Designing a Minibinder Against a TonB C-Terminal Domain

The binder covers a face formed mainly by the β-strands of a TonB C-terminal domain-containing protein from Spirosoma pollinicola, along with the start of the target chain. It is a 93-residue minibinder that meets this surface chiefly through its first two helices. All structures and binding outcomes here are computed from modelled interfaces, not measured.

Target sequence: MNPFGTYLRQNMKYPQAARQAQKEGKVFVNFIVNERGGIEEARVLKSLDSELDAEAVRLVQRMPAWTPGKVNGSVVACRYNLPIPFDL

Starting binder sequence: EKKINFIEANQQITEILEEIAEESEDLEDDAYDLMDKLSELQQEFEEEYEEYDYPDGVIYDDGNPIFVVIKDIYKQLKKLFKKYGGVEIELIR

This is the structural model for those sequences.
């Protein structure tokens, strides 16, 4: 089961100009998962296109809460790089 | 007793790959490929934690597929890091 793939299918709004130009690829978004599982500090690490970049950040910022990381019994904030695939 | 804290390993690998991707045009594609693999593994790890309680993010070398993949990612990271340092050796020569 791939809940991330389901999330993308249900929530991605492929920008019309990027679709018309047939722009595809992956945008890598860097972000923090805080101690409550919330998403903070989302930014583009690997850019593809300005409109696809903006959509990738929007998708990451709206993700459901993640499970917080734990180290030695304590929750910790963690940083991740997530590729957002844009395929036509 | 062979074990890895996946949370700590993920953070270590993430930091190194970001540096390589940002500092080396020659190696950035390889770094992003490995980031892609790590992201897939992170998603598998999160699925396992939803169904099972893995305290402190520790995984054991007991046939756990996540442990197998993270070891392979470390092996690839070490090769990539050598190439990253190898660029500096060429500058000396």
């Amino acid at each position: 089961m791939n809940p991330f793939g389901t999330y993308l299918r249900q929530n991605m709004k492929y920008p019309q100009a990027a679709r018309q130009a047939q722009k595809e690829g992956k945008v890598f978004v860097n972000f923090i998962v805080n101690e409550r599982g919330g998403i903070e500090e989302a930014r583009v690490l690997k850019s593809l296109d300005s409109e696809l970049d903006a959509e990738a950040v929007r998708l990451v910022q709206r993700m459901p809460a993640w499970t917080p990381g734990k180290v030695n019994g304590s929750v910790v904030a963690c940083r991740y790089n997530l590729p957002i695939p844009f395929d036509l | 007793e062979k074990k890895i804290n996946f949370i700590e390993a993920n953070q270590q690998i993430t930091e190194i790959l970001e540096e390589i991707a940002e500092e080396s045009e020659d190696l950035e594609d390889d770094a992003y490929d490995l980031m892609d693999k790590l992201s897939e593994l992170q998603q598998e790890f999160e699925e396992e934690y939803e169904e099972y309680d893995y305290p402190d993010g520790v995984i054991y070398d007991d046939g756990n597929p996540i442990f197998v993949v993270i070891k392979d990612i470390y092996k690839q990271l070490k090769k990539l890091f050598k190439k990253y340092g190898g660029v500096e050796i060429e500058l000396i020569r």

Each variant is made from the running best, initially the starting binder, and compared with it. Edits always refer to binder residues.

1. D36S, in helix 2, receives the predicted verdict of a large loss. D36 forms a salt bridge with target K26, which an uncharged serine cannot replace, and the variant cannot be placed reliably on the target. This suggests that the starting design leans on the charge pair. The edit is dropped.

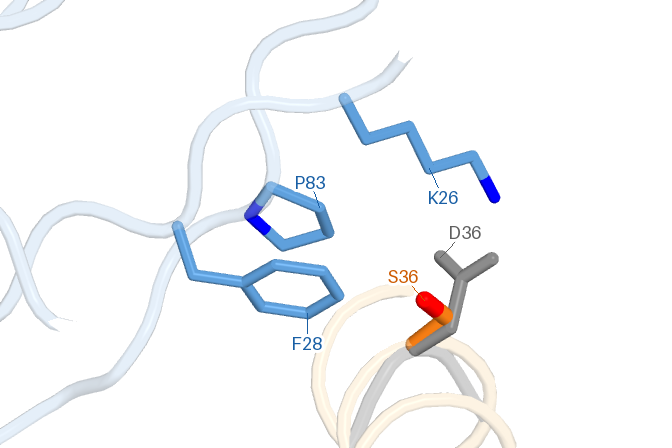
D36S beside target K26, F28 and P83, with the old side chain gray, the new one orange and target residues blue. The close-ups each come from a single predicted structure, whose polar contacts are dashed; the discussion ignores those that don't recur across predictions.

2. The binder with V58F, in strand 2, is predicted to underperform the running best. Neither valine nor phenylalanine makes lasting contact with the target. Nearby, the binder's loop residue D56 stops resting against target N72, so the larger side chain may act indirectly. V58 stays.

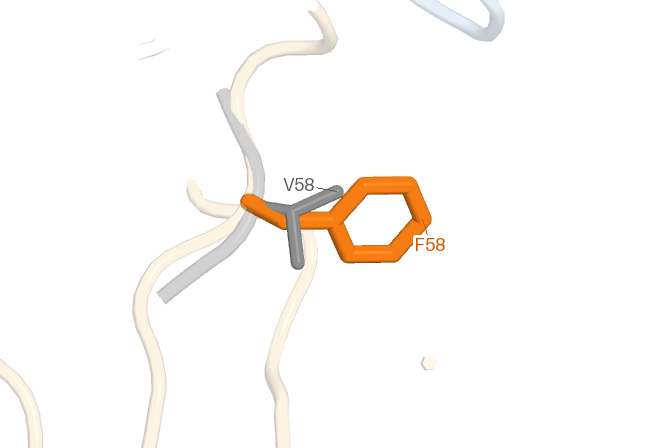
V58F, with no target residue near enough to draw.

3. The computed effect of E46M, in helix 2, is an improvement in binding. The glutamate only grazes target W66 and T67, and the methionine holds no consistent contact. Methionine removes a charge and suits a helix, but the contacts do not explain the gain. This variant becomes the running best.

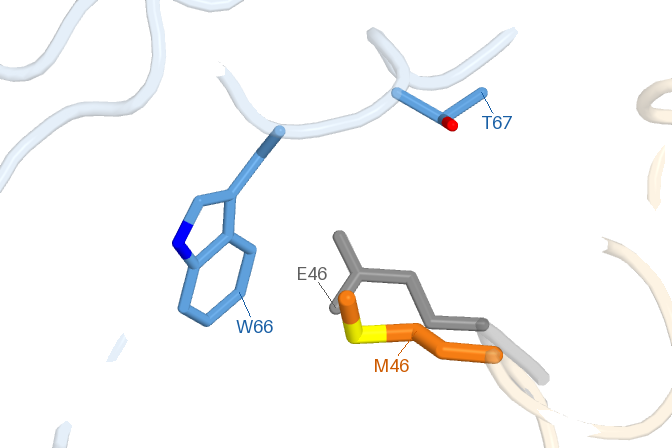
E46M near target W66 and T67.

4. For E8L in helix 1 together with Y32F in helix 2, the prediction is improved binding. L8 lies against target V71 as the glutamate did, now pairing two nonpolar side chains. F32 keeps the tyrosine's contacts with target F28, L45 and K46, while giving up a hydrogen bond to the L45 backbone. Both edits plausibly suit their greasy surroundings, although their contributions cannot be separated. Both are carried forward.

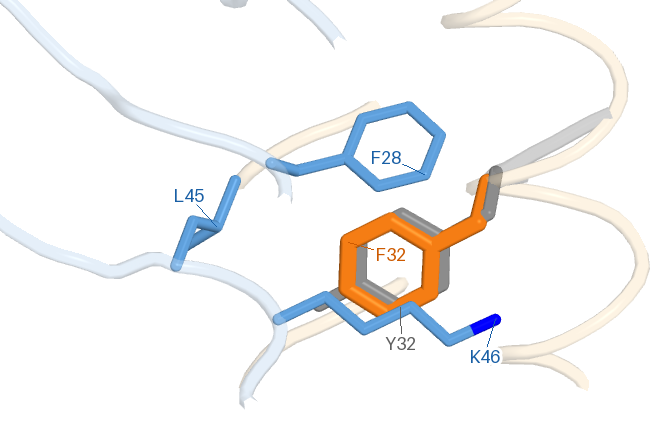
Y32F with target F28, L45 and K46.

5. The binder with S39N, in helix 2, should bind much less avidly than the running best, according to the model. Both side chains sit against target P83, so the contacts alone do not account for the drop. One possibility is that a bulkier amide fits poorly against the proline ring, which offers it no hydrogen-bonding partner. S39 is retained.

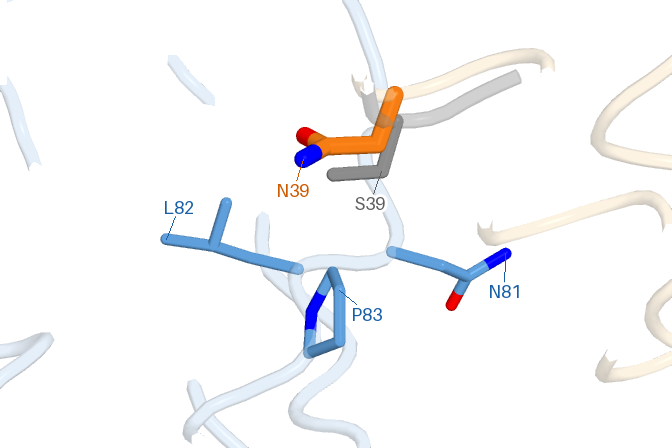
S39N beside target N81, L82 and P83.

6. For F32T, in helix 2, the computed verdict is a large loss. The phenylalanine spans target F28, L45 and K46, whereas the threonine variant yields no trustworthy binding arrangement. A short, branched side chain probably cannot cover the patch occupied by the ring. F32 remains.

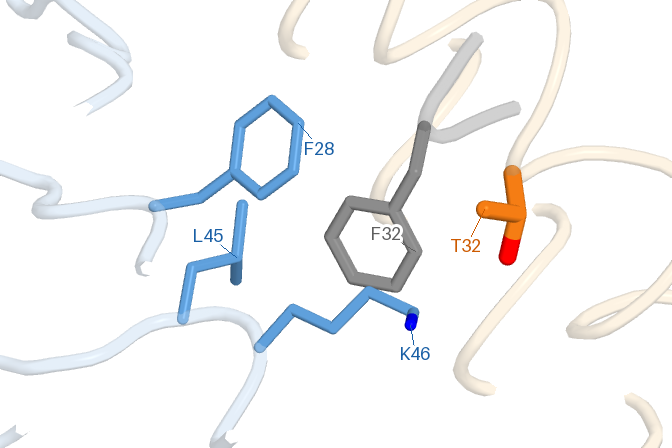
F32T with target F28, L45 and K46.

7. The binder with T14V, in helix 1, is predicted to fall far short of the running best. T14 just brushes target R79 and N81, while the valine settles against R79. Meanwhile binder E18 loses both its hydrogen bond and its packing with target N81, gaining a salt bridge to R43 and contact with L45. Replacing a hydroxyl with a methyl may thus disturb the polar arrangement around N81, at a cost the new contacts do not repay. The edit is discarded.

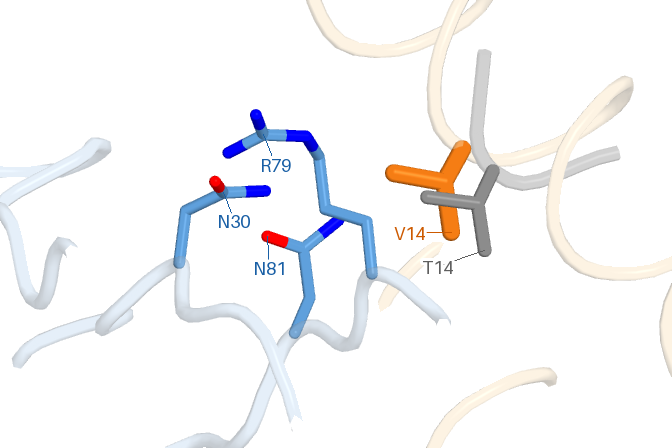
T14V near target N30, R79 and N81.

8. The modelled effect of D36S in helix 2 combined with V58F in strand 2 is roughly neutral. D36 lies against target K26 and F28 and pairs with the lysine's charge; serine only skims these residues and P83. Position 58 stays clear of the target. Each edit was harmful alone in the starting design. The edits adopted since may make the interface more tolerant, though an interplay between these two cannot be excluded. Neither is kept.

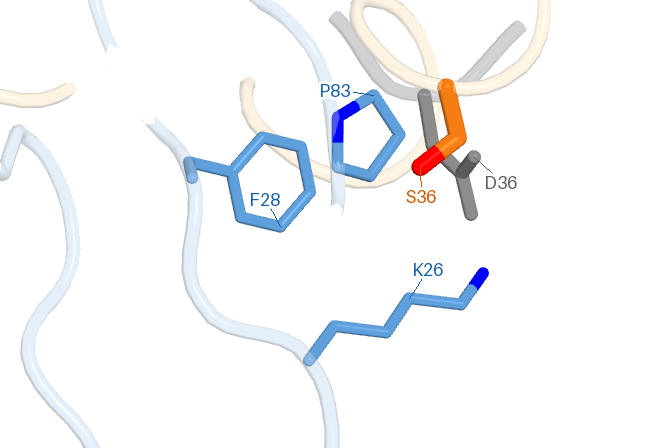
D36S beside target K26, F28 and P83.

9. With E18T, in helix 1, the predicted result is improved binding. The glutamate hydrogen-bonds to target N30 and N81 and packs against N81. Threonine gives up N30 but preserves a hydrogen bond to N81 and adds contact with L45. Its hydroxyl and methyl groups appear well matched to a site where an amide adjoins a nonpolar side chain. This variant becomes the running best.

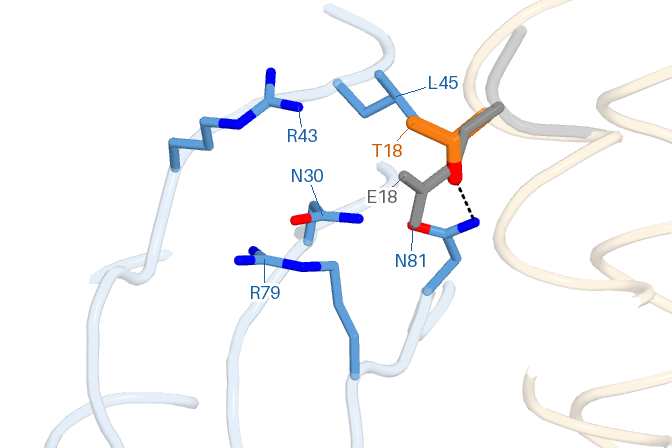
E18T among target N30, R43, L45, R79 and N81.

10. The binder with V58F alone, in strand 2, is expected to bind about as avidly as the running best. Again, neither side chain engages the target consistently. The penalty seen in variant 2 therefore seems to depend on the rest of the binder. The running best is unchanged.

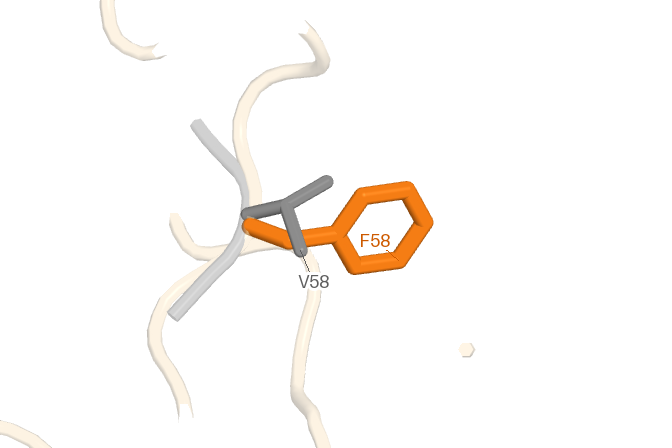
V58F, with no target residue within drawing range.

11. For V58F in strand 2 plus L77A in helix 3, the predicted verdict is neutral. Neither position has a stable target contact before or after. Since V58F alone is also neutral in this design, shortening L77 appears to matter little to binding, although that says little about the stability of the fold. Neither edit is adopted.

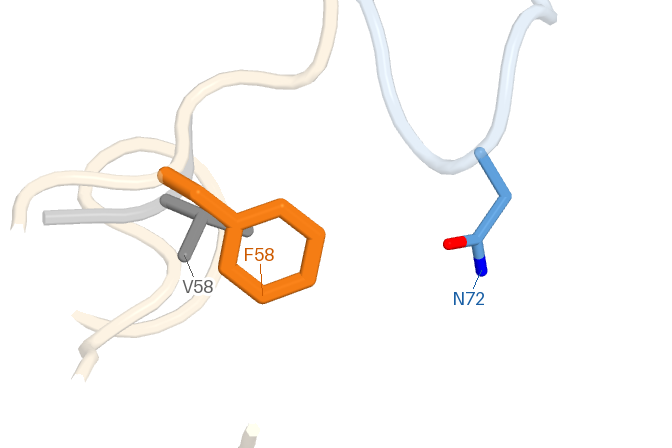
V58F with target N72.

12. The binder with Q42N, in helix 2, roughly matches the running best in the prediction. Asparagine keeps the amide group, is one methylene shorter, and still lies against target Y80. Either length evidently reaches the ring. Q42 stays.

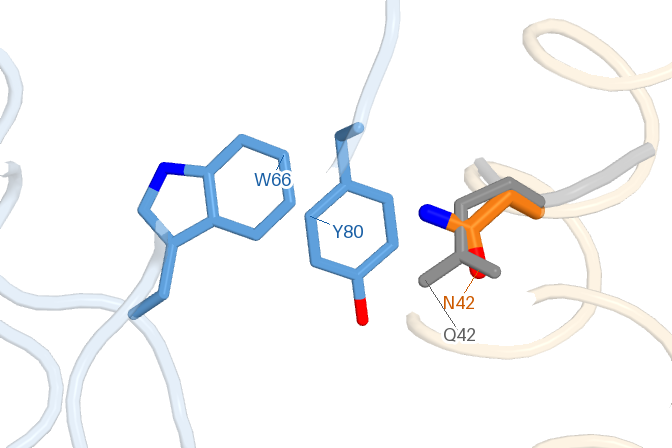
Q42N near target W66 and Y80.

13. The computed effect of K78R, in helix 3, is essentially neutral. The edit preserves the positive charge at a position where neither residue makes sustained contact with the target, so little changes at the interface. K78 is retained.

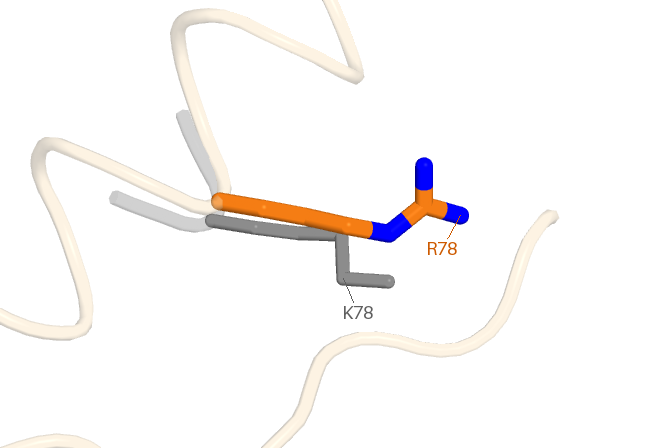
K78R, with no target residue close enough to show.

14. For Q11M in helix 1 together with E47D in helix 2, the prediction is poorer binding. Q11 rests against target C78 and R79 and hydrogen-bonds to the R79 backbone; methionine keeps only the C78 contact. At position 47, glutamate covers target M1, N2 and P3, while the shorter aspartate just grazes N2 and P3. Either the missing hydrogen bond or the reduced reach could be responsible, or both. Both edits are dropped.

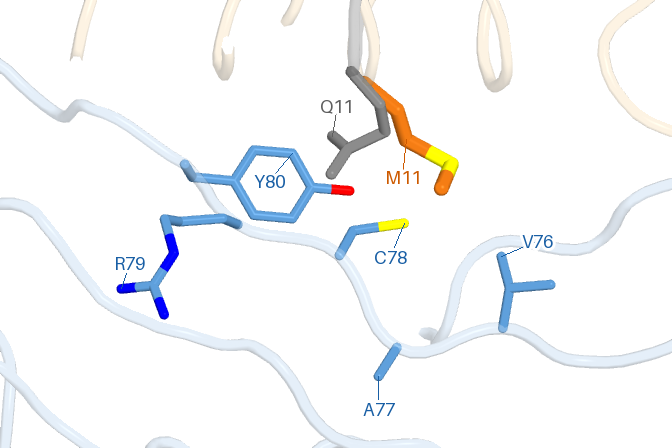
Q11M alongside target V76, A77, C78, R79 and Y80.

15. The binder with F32E, in helix 2, is expected to bind less avidly than the running best. Of the ring's contacts with target F28, L45 and K46, glutamate retains only F28, and binder T18 also loses touch with L45. Binder E28 gains packing and a salt bridge with target K46, apparently without making up the difference. Together with F32T, this points to a need for a broad nonpolar surface here. F32 remains.

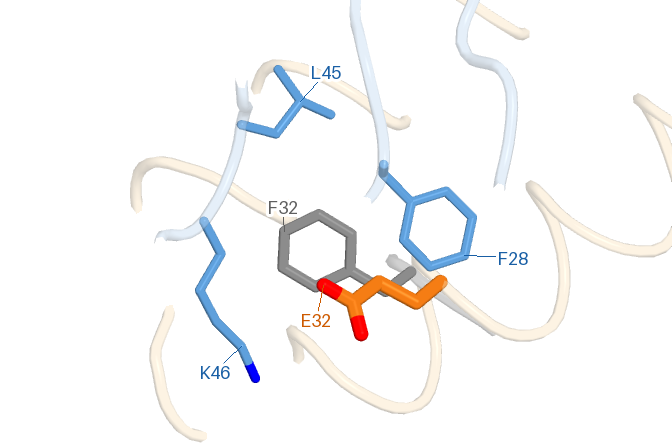
F32E with target F28, L45 and K46.

16. For T18I, in helix 1, the modelled verdict is a large loss. Isoleucine still touches target L45 but cannot hydrogen-bond to N81, which instead bonds to binder T14. Binder I7 gains contact with target C78, but Q11 loses its packing against R79, and E22 and M35 both lose L45. The larger, wholly nonpolar side chain seems to forfeit a useful bond and unsettle its neighbors. T18 is kept.

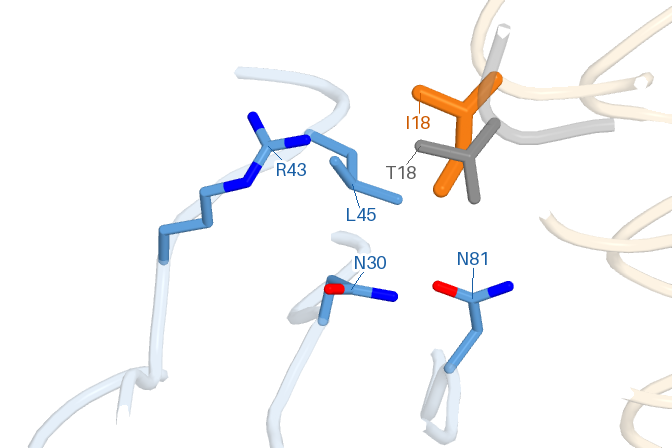
T18I among target N30, R43, L45 and N81.

The overall best is variant 9, which carries E8L, E18T, Y32F and E46M. It is predicted to bind far better than the starting design, and its interface is modelled with confidence.

Final binder sequence: EKKINFILANQQITEILTEIAEESEDLEDDAFDLMDKLSELQQEFMEEYEEYDYPDGVIYDDGNPIFVVIKDIYKQLKKLFKKYGGVEIELIR

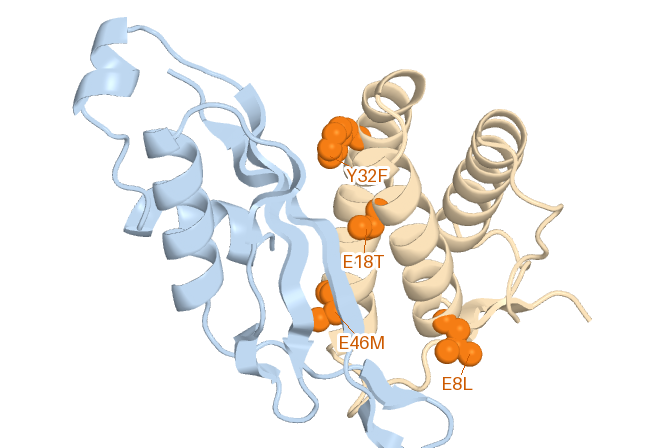
The final complex, with the target pale blue, the binder pale orange and side chains that differ from the start shown as orange spheres.

On this target, the predictions favor nonpolar packing bordered by well-placed polar groups. Binder position 32 calls for an aromatic ring over target F28, L45 and K46, with M35 packing on the same patch. Position 18 does best with threonine, which touches target L45 while hydrogen-bonding to N81. Small hydroxyl-bearing residues are also preferred at position 14, near target N81, and at 39, against P83. Methionine is favored over glutamate at 46, for reasons the contacts leave open.

Around this center, the best model places binder I7 and L8 against target V71, bonds Q11 to the R79 backbone and extends E47 to the start of the target chain, though none of these is tested alone. Binder E22 and D36 pair with target R43 and K26, with the need for D36 depending on the other residues present. Position 42 accepts either amide against target Y80, and the edits tried at 58, 77 and 78 offer no predicted gain. The models argue against threonine or glutamate at 32, asparagine at 39, the Q11M and E47D pair, and purely nonpolar replacements for the threonines at 14 and 18.